# Ranked variants of a minibinder against a Macrococcus helicase loader/inhibitor

The target was the replicative helicase loader/inhibitor from Macrococcus, possibly a single domain of it.

Target sequence: MDRKQVAEILKVVKELYPKFNINQTVADAWWYVLQNADYELTKAKLYEHYGTSKFEPKVSEIKMIKGVNHALLQYEEIQKEIEINRNTPIDPEKQKLIEANLKRLRGADDD

The site comprised two helical stretches in the target's C-terminal half and the loop between them. The binder was an 83-residue helical protein.

Starting sequence: SDSAKAERLLFRLQTSFDLNDIVEATKILRKKGWSPKEQVELFAAFLHISVSSFMRYARAVAEFAKSEGNEEMLEAFEFLLSQ

Modelled complex:
Amino acid sequence: MDRKQVAEILKVVKELYPKFNINQTVADAWWYVLQNADYELTKAKLYEHYGTSKFEPKVSEIKMIKGVNHALLQYEEIQKEIEINRNTPIDPEKQKLIEANLKRLRGADDD
Amino acid sequence: SDSAKAERLLFRLQTSFDLNDIVEATKILRKKGWSPKEQVELFAAFLHISVSSFMRYARAVAEFAKSEGNEEMLEAFEFLLSQ
């Protein structure tokens, strides 16, 4: 999240919590915490917090990081699938697709 | 030639898997007018996986590339996702 996005989050906090005071110290602290956070997920969490708590949010209560752990799990799962399949017979339909596309690729360079 | 290089990169996927080989092959095939859909089908076939598995993989790679600031890899995989 960049500083413009952090400023937008703080503006929403002020609109939802009129007694929340914004100064340079608050802006710098929130940027320090939110710089690696996702703007859209954090904003959604802020609205959820407003609907479930009467208290002003601490920045840690609304900070959301995009699903890096989910992406890592998908990445690891597919790597295992590739390793397993490397030693299995190739589907004849896939082999024909490979051969047809190689002919297309080689033909693009021919005289 | 570019076509010979792309062919070597594609076959290299079957013996050793390297994301940079996909990035380089995508650049060559894109320059030659291959669509994202055509390239995804080709990569999935060489990797011996389904198109849907490759698309899940490409999404995960794009997220990692974005988080690490690897703009070249991100651009390549976003292109492959753009079908």
């Amino acid at each position: 999240m960049d500083r413009k996005q952090v400023a937008e989050i703080l503006k929403v906090v002020k609109e939802l919590y009129p007694k929340f005071n914004i100064n340079q110290t608050v802006a710098d602290a929130w940027w320090y915490v939110l710089q690696n956070a996702d703007y859209e997920l954090t904003k959604a969490k802020l609205y959820e917090h407003y609907g479930t708590s009467k208290f002003e949010p601490k920045v840690s209560e609304i900070k959301m990081i995009k699903g890096v752990n989910h992406a890592l799990l998908q990445y690891e799962e597919i790597q295992k699938e590739i390793e397993i399949n490397r030693n299995t017979p190739i589907d004849p339909e896939k082999q024909k697709l490979i051969e047809a596309n190689l002919k297309r690729l080689r033909g693009a360079d021919d005289d | 030639s570019d076509s010979a290089k792309a062919e070597r990169l594609l076959f290299r996927l079957q013996t050793s898997f390297d994301l940079n080989d996909i990035v380089e092959a995508t650049k060559i095939l894109r320059k030659k007018g291959w669509s994202p859909k055509e390239q995804v089908e080709l990569f999935a076939a060489f990797l011996h996986i389904s198109v849907s598995s490759f698309m899940r993989y490409a999404r995960a790679v794009a997220e990692f590339a974005k988080s690490e600031g690897n703009e070249e890899m991100l651009e390549a995989f976003e292109f492959l996702l753009s079908q």

All structures and binding effects were computed, not measured, and may be mistaken. Each round mutated the best design so far, the incumbent, and was compared with it. Mutated residues always belong to the binder.

## 1. Ser16 to Arg

Ser16, in a loop, only grazed target Arg86. Mutating it to Arg left the modelled interaction essentially unchanged, and the starting design stayed. Arg16 was just as marginal a contact, which probably made the added charge unimportant.

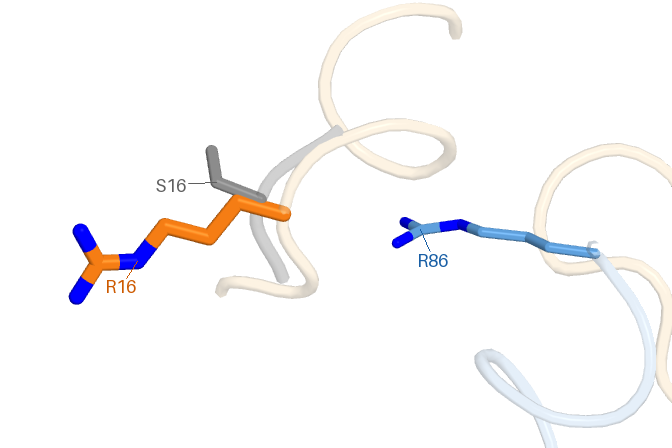
Ser16 (gray, from the old binder overlaid on the new pose) to Arg (orange), beside target Arg86 (blue). These views use one predicted model apiece and draw its polar contacts as dashes; the description keeps to bonds found in a majority of the models.

## 2. Leu47 to Val

Leu47 in helix 3 rested against target Ile82. Val was predicted to be harmless but offered no gain and was not kept. It still reached Ile82, so either aliphatic side chain apparently sufficed.

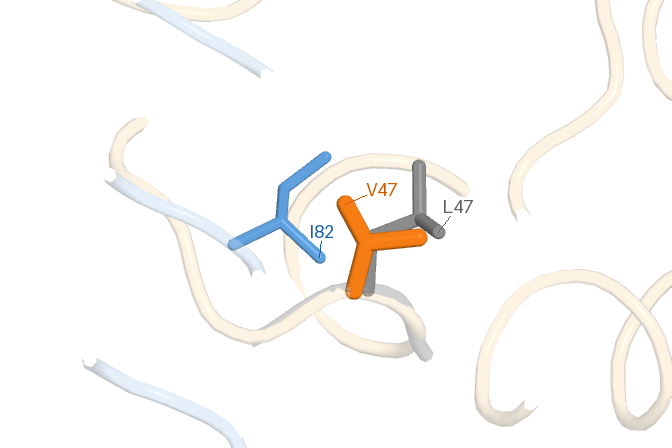
Leu47 to Val, with target Ile82.

## 3. Ser3 to Tyr, Gln14 to Tyr and Lys32 to Arg

In helix 1, Ser3 hydrogen-bonded to target Asp109 and the Leu105 backbone, while the Gln14 backbone bonded to target Arg86. Lys32 in helix 2 brushed target Leu105 and Ala108. The calculation disfavored the three mutations, and they were dropped. No reliable binding geometry emerged, so contacts could not explain the result.

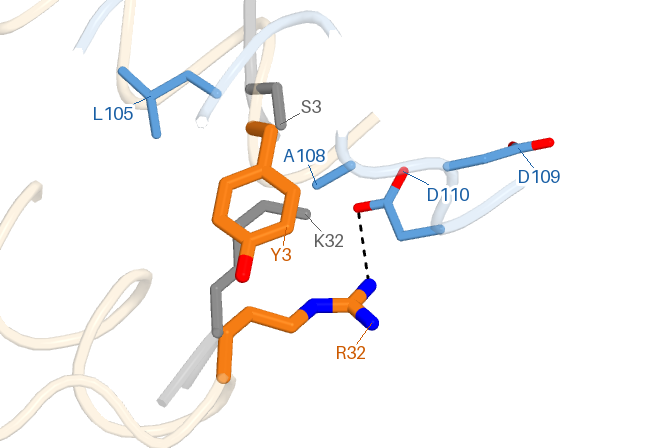
Ser3 to Tyr and Lys32 to Arg, with target Leu105, Ala108, Asp109 and Asp110.

## 4. Tyr57 to Leu

Tyr57 in helix 4 lay against target Tyr75 and Ile78. With Leu, the modelled interaction became much stronger, and this variant became the incumbent. Leu57 kept both partners, while the binder's Ser16 backbone gained a hydrogen bond to target Arg86 and its Phe17 reached Tyr75. A smaller, wholly nonpolar side chain may have fitted this hydrophobic patch better, letting the binder's loop settle closer.

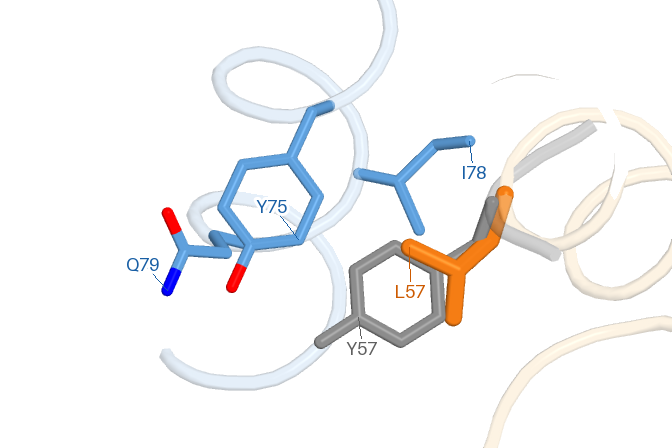
Tyr57 to Leu, with target Tyr75, Ile78 and Gln79.

## 5. His48 to Asn

His48, in the loop after helix 3, hydrogen-bonded to target Asn85 and touched Thr88 and Ile90. Asn was predicted to be helpful and was carried forward. It retained the Asn85 bonds and Ile90 contact, adding hydrogen bonds to the target's Thr88 backbone and Lys94. The compact amide, both donor and acceptor, probably matched the polar groups around the target's loop better.

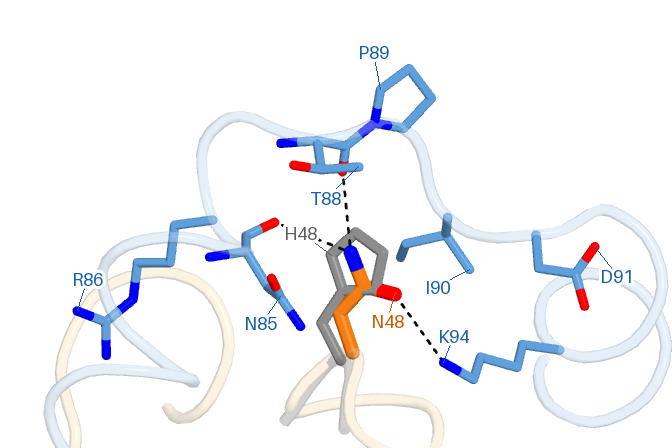
His48 to Asn, with target residues including Asn85, Thr88, Ile90 and Lys94.

## 6. Phe17 to Ser, Leu19 to Pro and Phe64 to Leu

Loop residue Phe17 contacted target Tyr75, Gln79 and Ile82, and Leu19 in helix 2 also met Tyr75. Phe64 in helix 4 covered target Val68, Ala71, Leu72 and Tyr75. The calculation favored the combination, which became the incumbent.

Ser17 hydrogen-bonded to Gln79 through backbone and side chain while still touching Ile82. Pro19 stayed against Tyr75, and Leu64 kept Ala71, Leu72 and Tyr75. Polar pairing with Gln79 was a plausible benefit, but no mutation was tested alone.

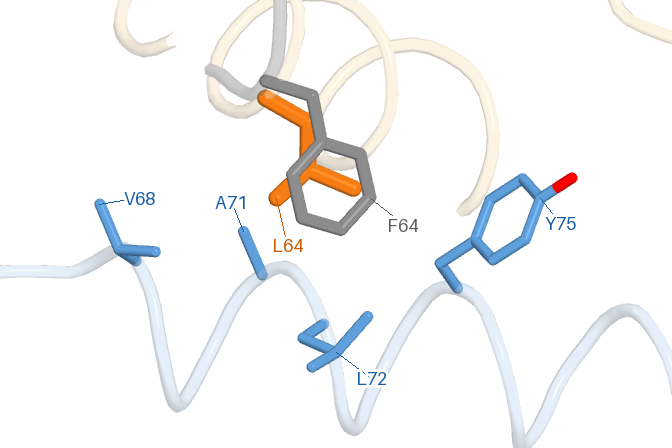
Phe64 to Leu, with target Val68, Ala71, Leu72 and Tyr75.

## 7. Leu42 to Tyr

Leu42 in helix 3 leaned on target Asn101. Tyr made the modelled interaction much weaker, and Leu stayed. Tyr42 touched target Ile98 as well as Asn101 and hydrogen-bonded to the Leu102 backbone, while binder Trp34 lost its bond to Asn101. The ring may have crowded the interface despite its added contacts.

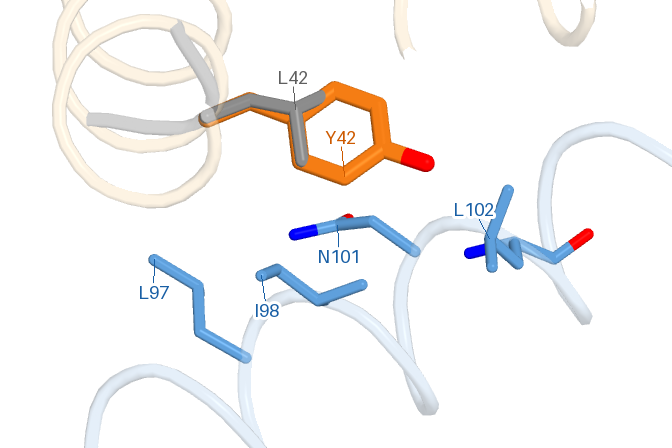
Leu42 to Tyr, with target Leu97, Ile98, Asn101 and Leu102.

## 8. Gly33 to Tyr

Loop residue Gly33 made only glancing contact with target Arg104. The calculation was indifferent to Tyr, and the incumbent stood. Tyr33 bonded to Arg104 through its backbone, and the ring appeared to find no partner.

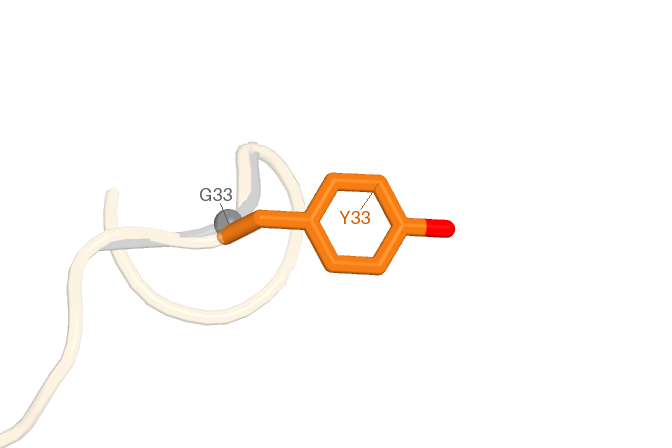
Gly33 to Tyr, with no target residue near enough to be drawn.

## 9. Phe46 to Gln

Phe46 in helix 3 sat against target Ile98 and Leu102. Gln was predicted to be harmful and was discarded. It reached only Ile98, and binder Phe11 also lost contact with Leu102. A polar amide was probably a poor substitute for a phenyl ring on this nonpolar surface.

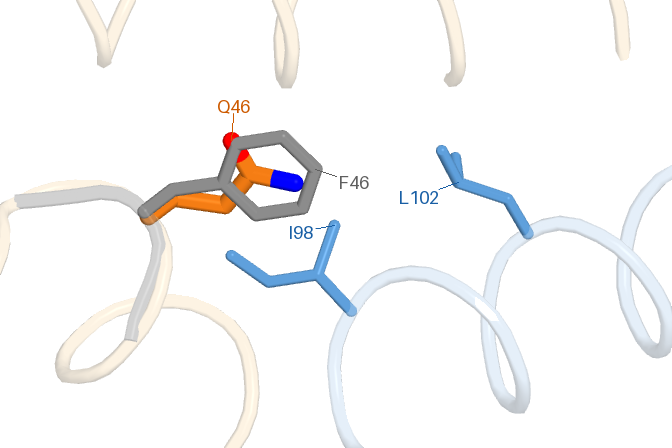
Phe46 to Gln, with target Ile98 and Leu102.

## 10. Ala60 to Tyr

Ala60 in helix 4 nestled among target Ala71, Gln74 and Tyr75. The modelled interaction weakened with Tyr, so Ala remained. Tyr60 kept Ala71 and Gln74 but exchanged Tyr75 for target Ile78, suggesting that the ring did not fit where the methyl group had.

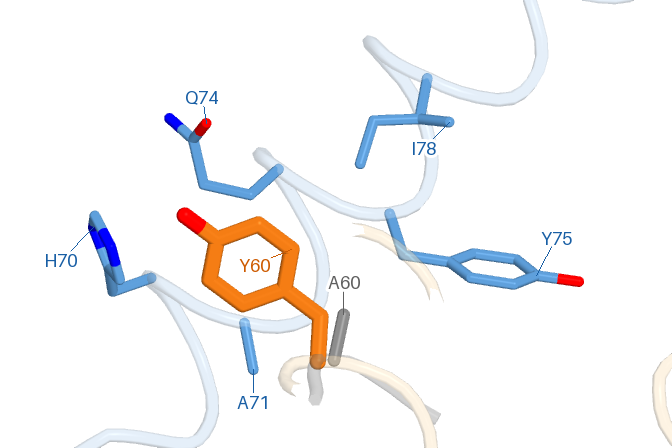
Ala60 to Tyr, with target His70, Ala71, Gln74, Tyr75 and Ile78.

## 11. Lys32 to Gly, Ala45 to Glu and Leu57 to Tyr

Lys32 skimmed the target's C-terminal end, Ala45 in helix 3 met target Lys94 and Ile98, and Leu57 contacted target Tyr75 and Ile78. This set was disfavored by the calculation and was not adopted.

Gly32 had no persistent contact. Glu45 added target Leu97 and a hydrogen bond to Asn101, and Tyr57 kept the same partners. Reversing round 4 was a likely cost, although the other mutations may have contributed.

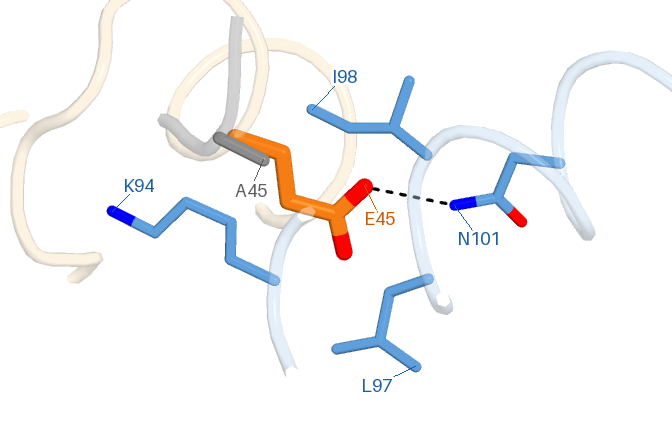
Ala45 to Glu, with target Lys94, Leu97, Ile98 and Asn101.

## 12. Trp34 to Phe

Loop residue Trp34 hydrogen-bonded to target Asn101 and lay against Arg104 and Leu105. Phe was predicted to be neutral, and Trp was retained. Phe34 touched the same residues without the hydrogen bond, suggesting that aromatic packing was enough here.

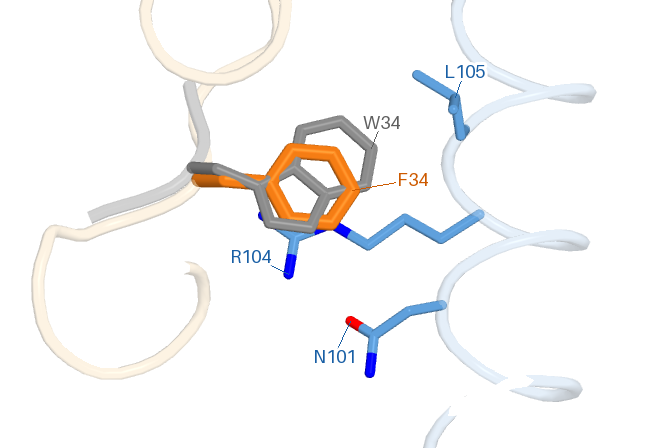
Trp34 to Phe, with target Asn101, Arg104 and Leu105.

## 13. Phe46 to Tyr

Phe46 spanned target Ile98 and Leu102. The calculation disfavored Tyr, leaving the incumbent in place. Like Gln, it kept Ile98 and lost Leu102. Aromatic character alone thus seemed insufficient, with a polar tip apparently unwelcome in both cases.

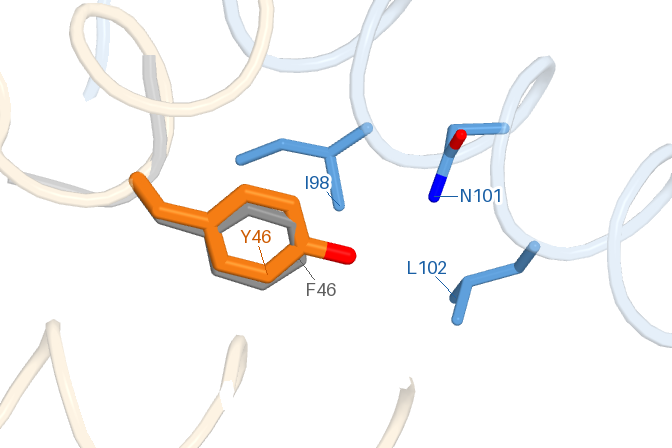
Phe46 to Tyr, with target Ile98, Asn101 and Leu102.

## 14. Ser1 to Asn

Ser1, at the binder's N-terminus, hydrogen-bonded to target Asp109. Asn made no appreciable difference to predicted binding and was not kept. It had no lasting target contact, so this peripheral bond probably contributed little.

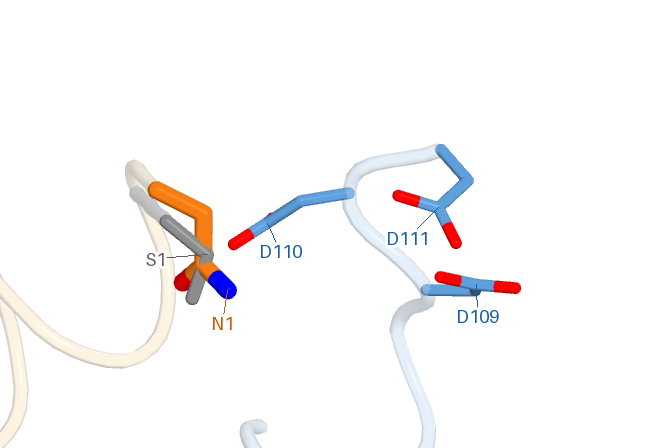
Ser1 to Asn, with target Asp109, Asp110 and Asp111.

## 15. Gln14 to Glu, Leu42 to Met and Leu64 to Asp

The Gln14 backbone bonded to target Arg86, Leu42 met target Asn101, and Leu64 covered target Ala71, Leu72 and Tyr75. Together the mutations were predicted to be very harmful, and the incumbent held.

Glu14 and Met42 preserved their contacts, whereas Asp64 no longer engaged the target. Placing a charge against a hydrophobic patch was the likeliest cause, though it was not isolated.

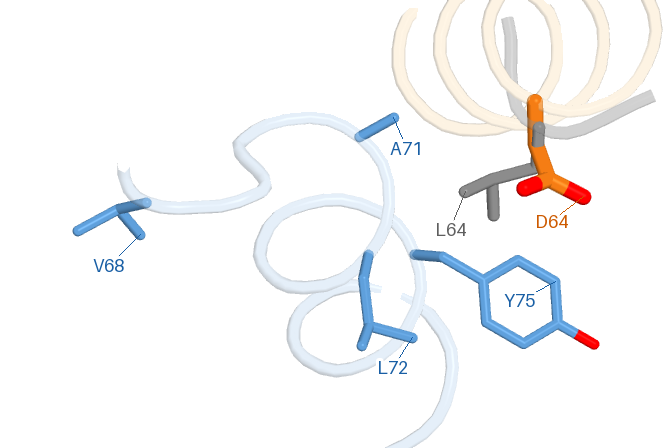
Leu64 to Asp, with target Val68, Ala71, Leu72 and Tyr75.

## 16. Leu42 to Pro, Ser53 to Asn and Val61 to Leu

Leu42 touched target Asn101. In helix 4, Ser53 hydrogen-bonded to target Glu81 and Val61 contacted target Tyr75. The modelled interaction grew weaker, and the set was dropped. Each new residue kept its predecessor's partner, so these contacts did not explain the decline. Proline may have strained helix 3.

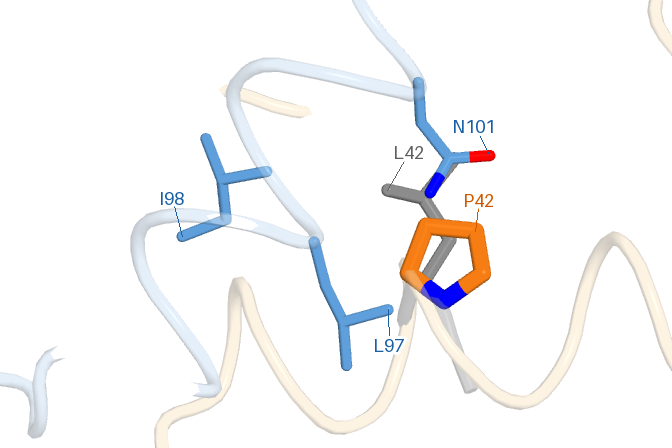
Leu42 to Pro, with target Leu97, Ile98 and Asn101.

## 17. Ser67 to Ala

Ser67 in helix 4 scarcely reached target Val68. With Ala, predicted binding stayed about level, and the incumbent remained. Ala67 was equally peripheral, so the hydroxyl probably mattered little.

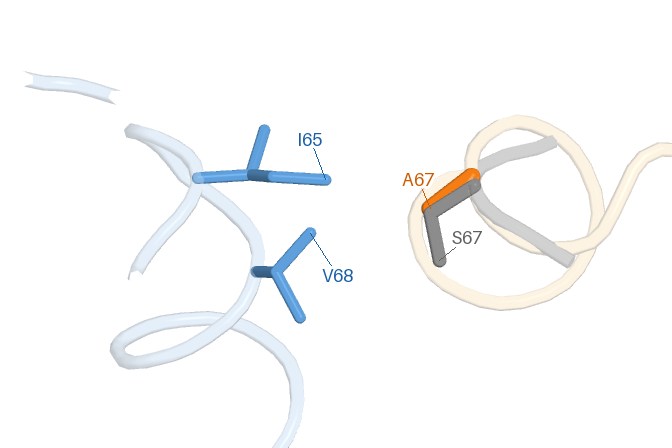
Ser67 to Ala, with target Ile65 and Val68.

## The best design

The round 6 variant ranked highest, with a confidently modelled interface and a much stronger predicted interaction than the start. It carried Phe17 to Ser, Leu19 to Pro, His48 to Asn, Tyr57 to Leu and Phe64 to Leu.

Final sequence: SDSAKAERLLFRLQTSSDPNDIVEATKILRKKGWSPKEQVELFAAFLNISVSSFMRLARAVAELAKSEGNEEMLEAFEFLLSQ

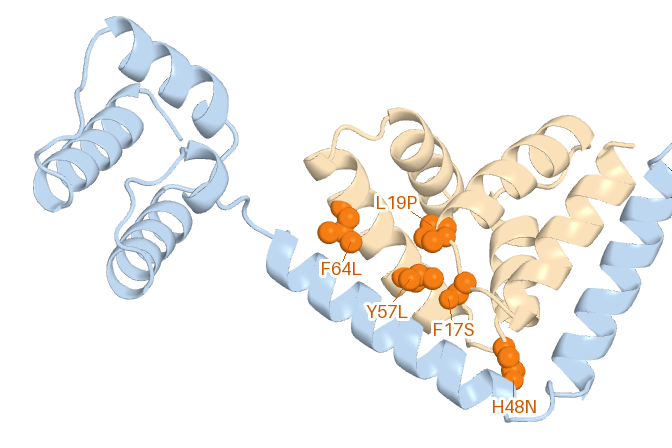
The final complex, with the target pale blue, the binder pale orange and side chains that differ from the start as orange spheres.

## What the predictions favored

The predictions favored nonpolar coverage of two target patches. Against target Ala71, Leu72, Tyr75 and Ile78, they preferred Leu at binder position 57 and Ala at 60 over Tyr, alongside a hydrophobic residue at 64. Against target Ile98 and Leu102, they preferred binder Phe46, with Leu42 and an aromatic residue at 34 covering the neighbouring surface.

Between the patches, compact polar residues were favored: binder Asn48 for target Asn85, Thr88 and Lys94, and possibly binder Ser17, tested only in combination, for target Gln79. Salt bridges from binder Glu7, Glu38 and Arg56 to target Arg106, Arg104 and Glu77, respectively, were present but untested.

The calculation argued against Tyr at binder positions 42, 57 and 60 and against polar groups at 46. On the less direct evidence of combined mutations, it also discouraged Asp at 64 and Pro at 42.